Engineer: The target is a cupin domain protein related to quercetin dioxygenase: MAFVINLDNLEMKPHPKFKGVKIGYVLTKEKHPELSITVLEVLPGVEIPLHTHEKEVDTIFILEGSAEVFLGESWKSVREGDVIVISPKEVHGVKAVGEKSLKCYIVHAPALW

The starting minibinder is: GKALIKKIEREIQITKEIIKDIPSAIENAVKTFGSMPQTNPSTKKRFAASMKFMLNYVLRKKTERLPELKAELAIAKLNN

Predicted structure:
Amino acid sequence: MAFVINLDNLEMKPHPKFKGVKIGYVLTKEKHPELSITVLEVLPGVEIPLHTHEKEVDTIFILEGSAEVFLGESWKSVREGDVIVISPKEVHGVKAVGEKSLKCYIVHAPALW
Amino acid sequence: GKALIKKIEREIQITKEIIKDIPSAIENAVKTFGSMPQTNPSTKKRFAASMKFMLNYVLRKKTERLPELKAELAIAKLNN
């Protein structure tokens, strides 16, 4: 299945779970069980708490801003252009740092969203 | 002022670094994803396609932004 991604016109909605986070749905599990694609926008200073995914590989591509990402045992600094690939069951979290909102392109495989 | 000039110079440097480094970052991410035991050939192909699309999107945006930043820097230096 081919699809067109138009990030400039993507509708961003309040994240269903995290205050200060917006989510845009690019590709969802109803149509594509193999992977889902979302865009997150995280206000400065906002943290997505530590969590795991039992089955999903979580890939985080930093599009704008900077973050601290918890990977395994420690927080690591990441910036625009960095891509983080996280195995299932690995504990991870994301904290937006600096003055700009953090914008991320997120892929879950298999689809989570 | 001098603070604005430094801010623009930093943004130019970061933009250049992103353009330089992002192809390798994407290539490494695709390789890492494909090495995971739960992925199948179809999922690997879709992941690689999505990452290639994002690589091209980001490279285009940053390449277009760089001359704009250089113009802003020139104006900021004239106003110093």

Analyst: Every structure and effect here comes from a computational prediction, with no experimental confirmation.

Engineer: Binder T43, in helix 2, only grazes target E34, L35 and A109. Would dropping T43H from the panel mean missing a better binder?

Analyst: No, drop it; predicted binding declines sharply. The candidate has no reliable pose, so I can only infer that the ring is too bulky here.

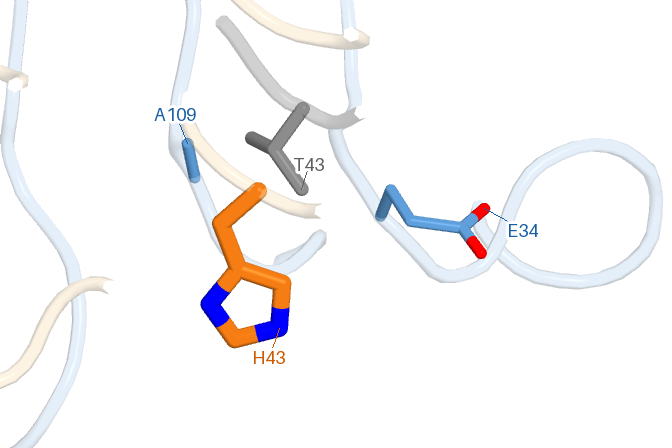
T43H beside target E34 and A109, with the old side chain gray, the new one orange and target residues blue. Throughout, dashed lines are the polar contacts of just the one model drawn; the text counts only contacts that most of the models share.

Engineer: Binder loop residue Q38 rests on target V57 and P88, while K62 in helix 2 forms a salt bridge with target E80. Is Q38W/K62H worse at binding than the parent sequence?

Analyst: Yes, it is predicted to be far worse, and its placement is uncertain. Tryptophan may crowd the loop and mostly neutral histidine may lose the bridge, but the effects can't be separated.

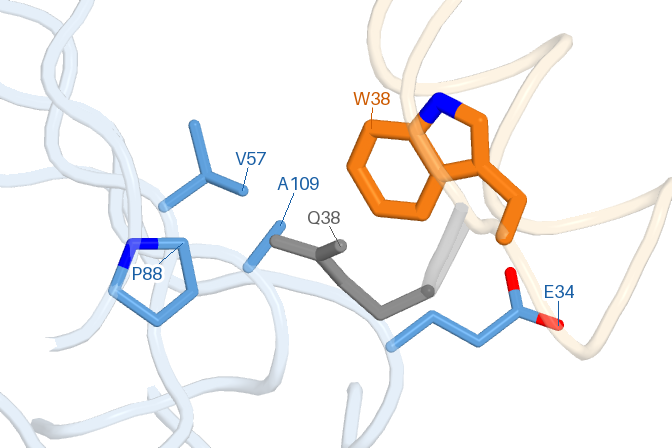
Q38W laid onto the parent's pose, with target E34, V57, P88 and A109.

Engineer: Binder F53, in helix 2, lies against target I5. Is F53L enhancing, neutral or detrimental?

Analyst: Strongly detrimental to computed affinity. No dependable pose emerges. Leucine is still hydrophobic, so the ring's reach or broad face may be what matters.

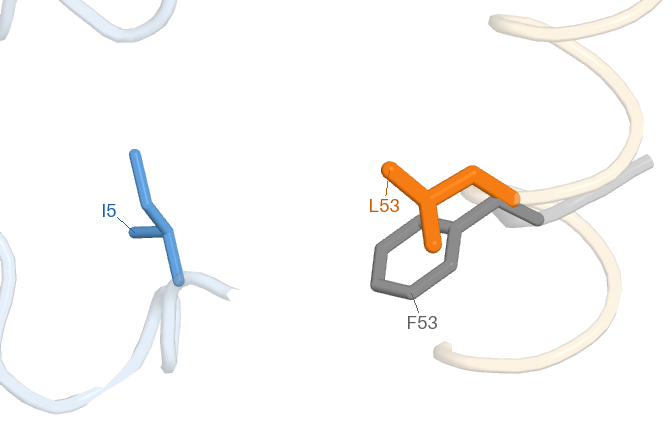
F53L beside target I5.

Engineer: Binder K61, in helix 2, makes a salt bridge with target D8. Evaluate K61H: better, worse or equivalent?

Analyst: A worse predicted binder. Its contacts are uncertain, but histidine is shorter and usually uncharged, probably making it a poorer partner for aspartate.

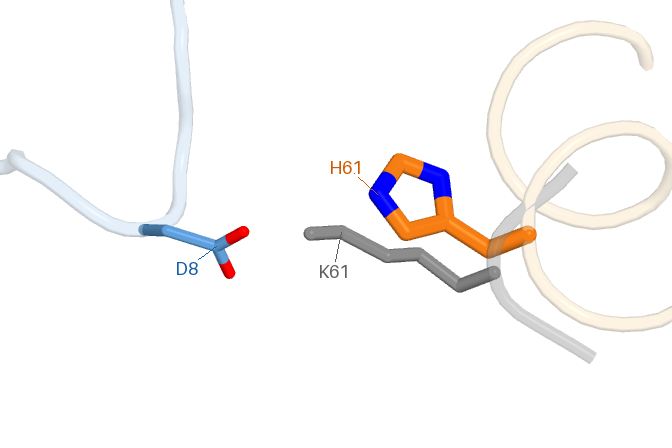
K61H beside target D8.

Engineer: Binder M54, in helix 2, touches target L7, F61, L63 and Y105. Does M54A strengthen or weaken the complex?

Analyst: It greatly strengthens the modelled complex, and this becomes the parent sequence. A54 still touches target F61 and Y105. Binder S50 gains contact with target I37 and a backbone hydrogen bond to Y105, while binder M51 reaches target T59. The smaller side chain probably lets the helix settle closer to the target's strands.

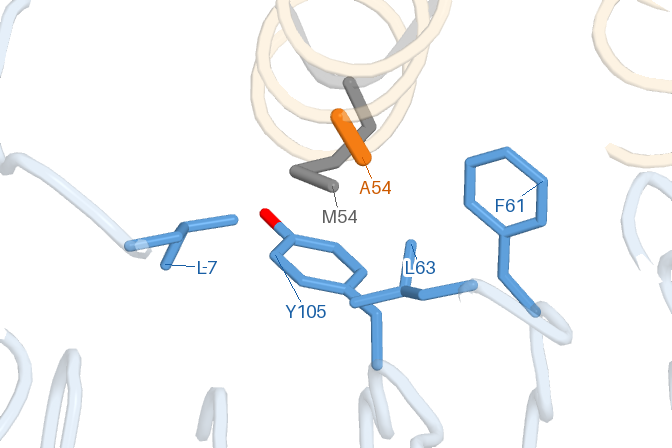
M54A with target L7, F61, L63 and Y105.

Engineer: Binder A54 now sits on target F61 and Y105, and binder K62 pairs with target E80. Up, down or flat: how does A54T/K62L affect binding?

Analyst: Far down in the prediction, with no trustworthy pose. Branched threonine may spoil the close fit, and leucine cannot form a salt bridge. Either could be responsible.

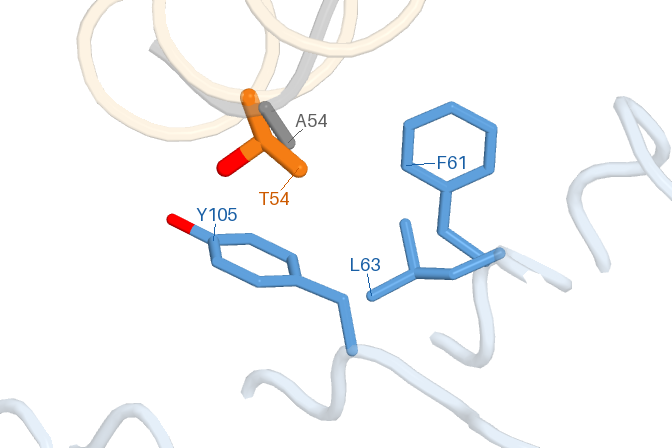
A54T laid onto the parent's pose, with target F61, L63 and Y105.

Engineer: Binder S42, in helix 2, hydrogen-bonds to target E34. If I leave out S42D, do I miss a better binder?

Analyst: No, expected binding falls steeply. D42 holds no lasting contact, and binder R46 shifts its packing from target H32 to L35. The new carboxylate probably repels target E34.

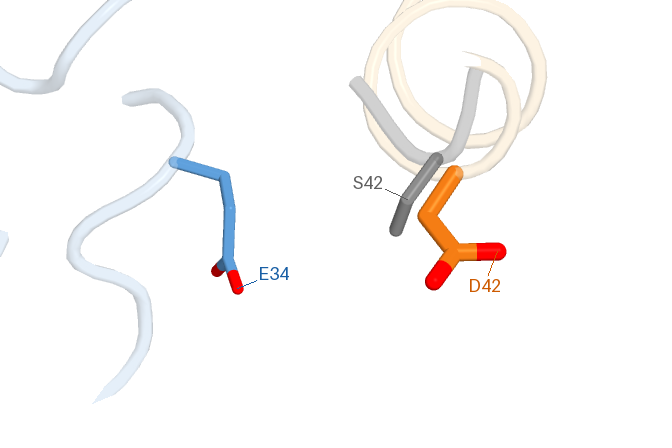
S42D beside target E34.

Engineer: Binder loop residue T39 just brushes target V57. Does T39F bind worse than the parent sequence?

Analyst: No, it is predicted to bind better, and it carries forward. F39 nestles against target V57 and A109, although binder M36, Q38 and F53 lose contact with target S87, P88 and Y105, respectively. Covering that hydrophobic patch seems to outweigh the losses.

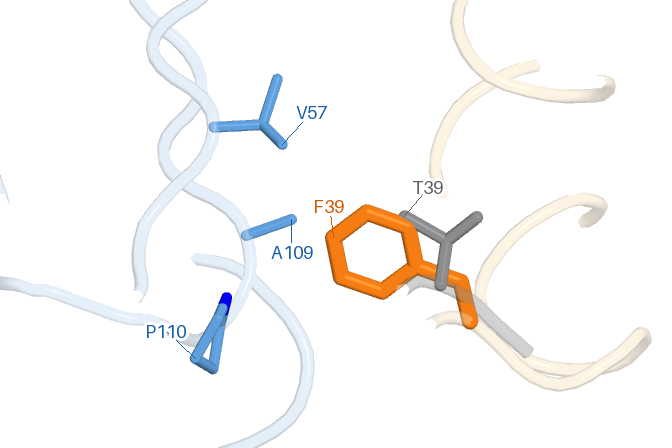
T39F with target V57, A109 and P110.

Engineer: Back to binder K61 and its bridge to target D8. How would you classify K61P: enhancing, neutral or detrimental?

Analyst: Severely detrimental to predicted binding, leaving the pose unresolved. Proline removes the charge and may also distort the helix.

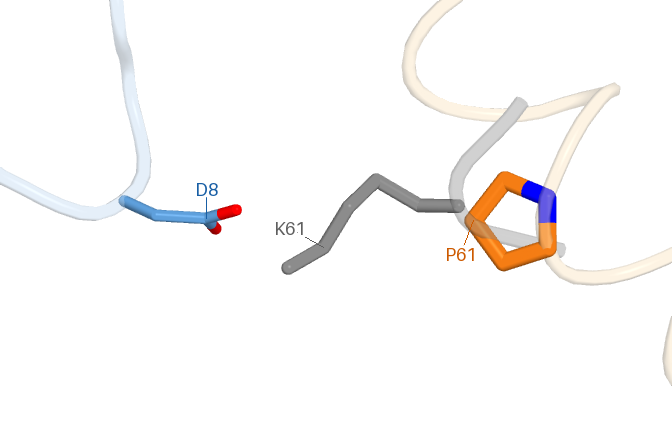
K61P beside target D8.

Engineer: Binder F39 covers target V57 and A109, while binder S50 touches target I37 and has that backbone hydrogen bond to Y105. Is F39K/S50N better, worse or equivalent?

Analyst: A much worse binder as modelled, with no clear placement. Lysine puts charge by a nonpolar patch, and asparagine may be too large where the helix runs close. Neither mutation is isolated.

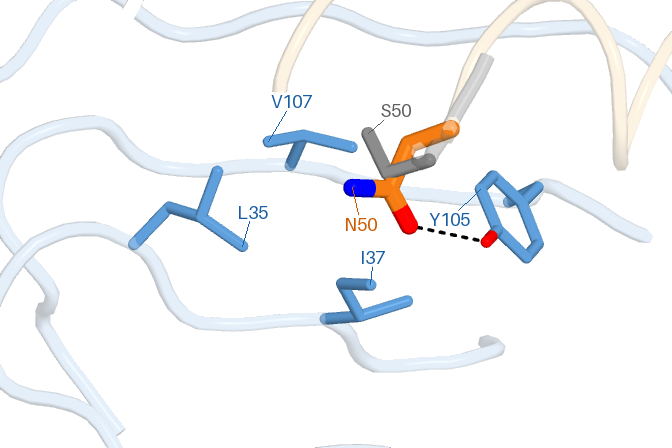
S50N with target L35, I37, Y105 and V107.

Engineer: Binder A29, in helix 1, contacts target V83, and binder F53 contacts target I5 and L7. Does A29Y/F53M strengthen or weaken the complex?

Analyst: It weakens the predicted complex greatly. Y29 touches target V83 and V85 and hydrogen-bonds to the V83 backbone, but M53 only skims target F3 and I5, and binder Y57 loses its hydrogen bond to target D8. Given F53L, losing the ring is a plausible cause, though Y29 may contribute.

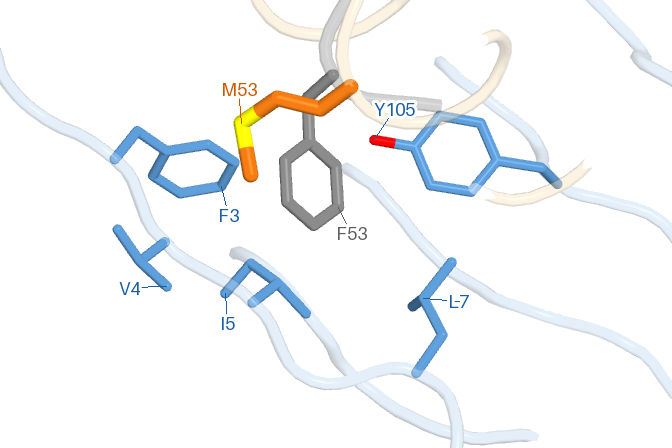
F53M with target F3, V4, I5, L7 and Y105.

Engineer: Binder A25, in helix 1, scarcely reaches target G81 and V83, while binder A54 meets target F61 and Y105. Is binding up, down or flat with A25S/A54K?

Analyst: Computed binding is far down, and no pose is convincing. I suspect the long, charged lysine fits badly against those aromatic rings, but serine's share is unknown.

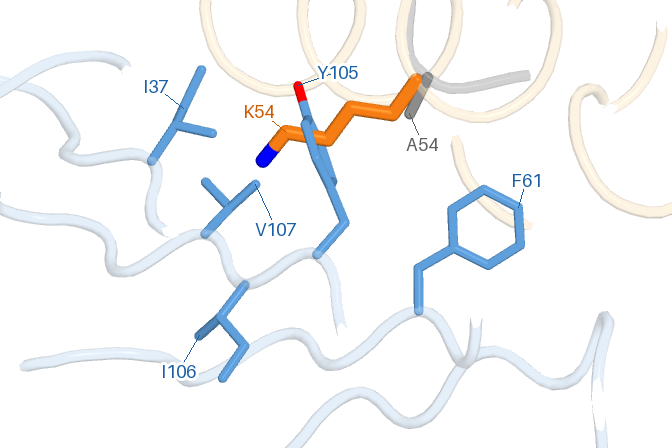
A54K laid onto the parent's pose, with target I37, F61, Y105, I106 and V107.

Engineer: Binder F33, in helix 1, leans on target V57 and A109. Would skipping F33V cost me a better binder?

Analyst: No, predicted binding drops heavily. V33 makes no consistent contact. Binder L55 picks up target G81 and V83, but binder I26 loses target F61 and binder S50 loses target I37. Valine seems too short to reach the patch.

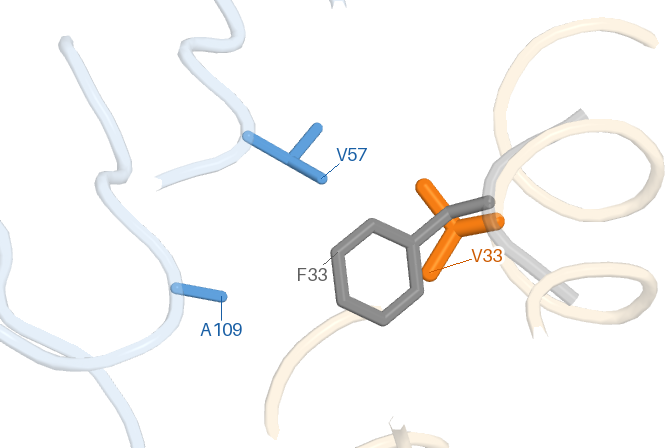
F33V with target V57 and A109.

Engineer: Binder F47, in helix 2, presses against target T59 and V107. Is F47E worse than the parent sequence?

Analyst: Yes, far worse by prediction. There is no reliable pose to inspect, but burying a carboxylate on this largely nonpolar surface is probably costly.

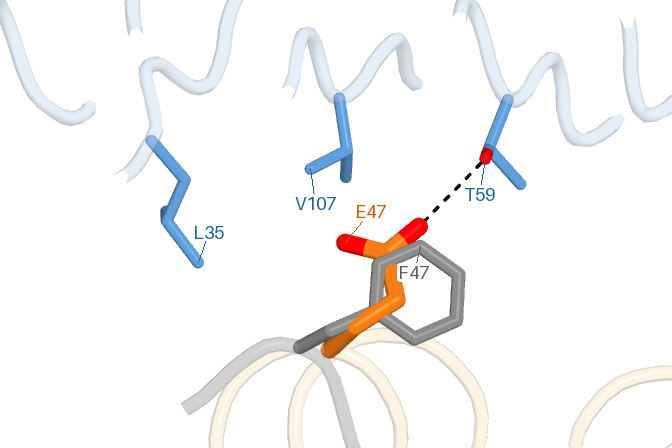
F47E with target L35, T59 and V107.

Engineer: Binder I26, in helix 1, touches target F61 and V83, and binder F39 touches target V57 and A109. Is I26E/F39Y enhancing, neutral or detrimental?

Analyst: Highly detrimental to modelled affinity. Y39 keeps both contacts and adds a hydrogen bond to the backbone of target A109, whereas E26 has no stable partner and binder S50 loses target I37. That suggests the lost isoleucine packing is the problem, though neither mutation appears alone.

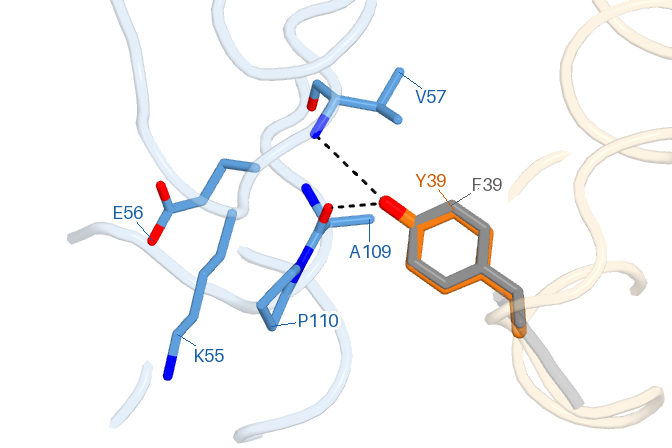
F39Y with target K55, E56, V57, A109 and P110.

Engineer: In binder helix 1, I22 contacts target F61 and G81, and A25 lightly touches target G81 and V83. Evaluate I22A/A25K: better, worse or equivalent?

Analyst: A better predicted binder, so both mutations are kept. A22 only grazes target G81, while K25 forms a salt bridge with target D82. Binder R46 and V58 gain target F3 and L63, respectively, though binder S50 and Y57 lose packing against target I37 and D8. The charge pair may drive the gain, but the smaller A22 could also help.

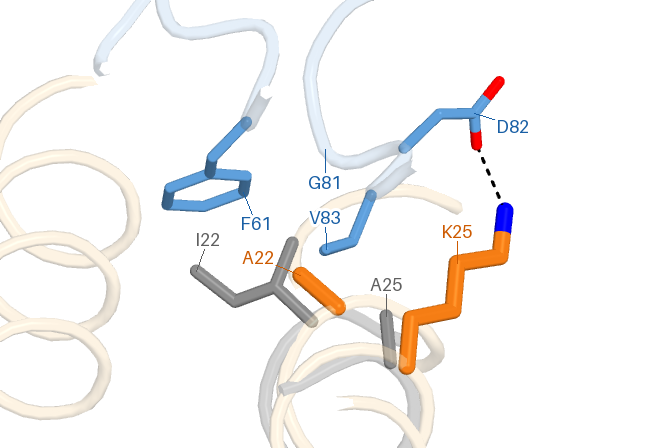
I22A/A25K with target F61, G81, D82 and V83.

Engineer: Which candidate is best overall?

Analyst: The one carrying I22A/A25K/T39F/M54A, which has a confidently modelled interface and is predicted to bind far better than the start: GKALIKKIEREIQITKEIIKDAPSKIENAVKTFGSMPQFNPSTKKRFAASMKFALNYVLRKKTERLPELKAELAIAKLNN

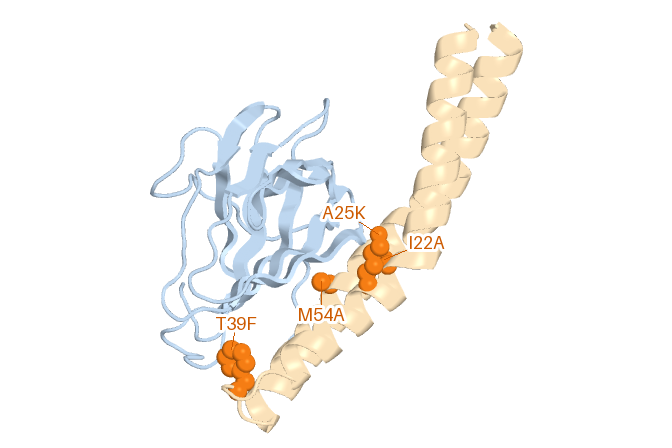
The whole final complex, with the target pale blue, the binder pale orange and side chains that differ from the start as orange spheres.

Engineer: What does this target want from a binder?

Analyst: The predictions favor close hydrophobic cover of its strands and nearby loops. That means binder phenylalanines at 33 and 39 over target V57 and A109, at 47 over target T59 and V107, and at 53 over target I5 and L7, probably helped by a nonpolar residue at 26. Binder position 54, facing target F61 and Y105, does best with a small alanine.

Around that core, they favor positive charges facing the target's acids: binder K25, K61 and K62 pair with target D82, D8 and E80, although only K61 is tested alone. They disfavor shrinking the rings at binder positions 33 and 53, adding bulk at 43 or 54, putting charge in the core, placing an acid beside target E34, or introducing proline at binder position 61.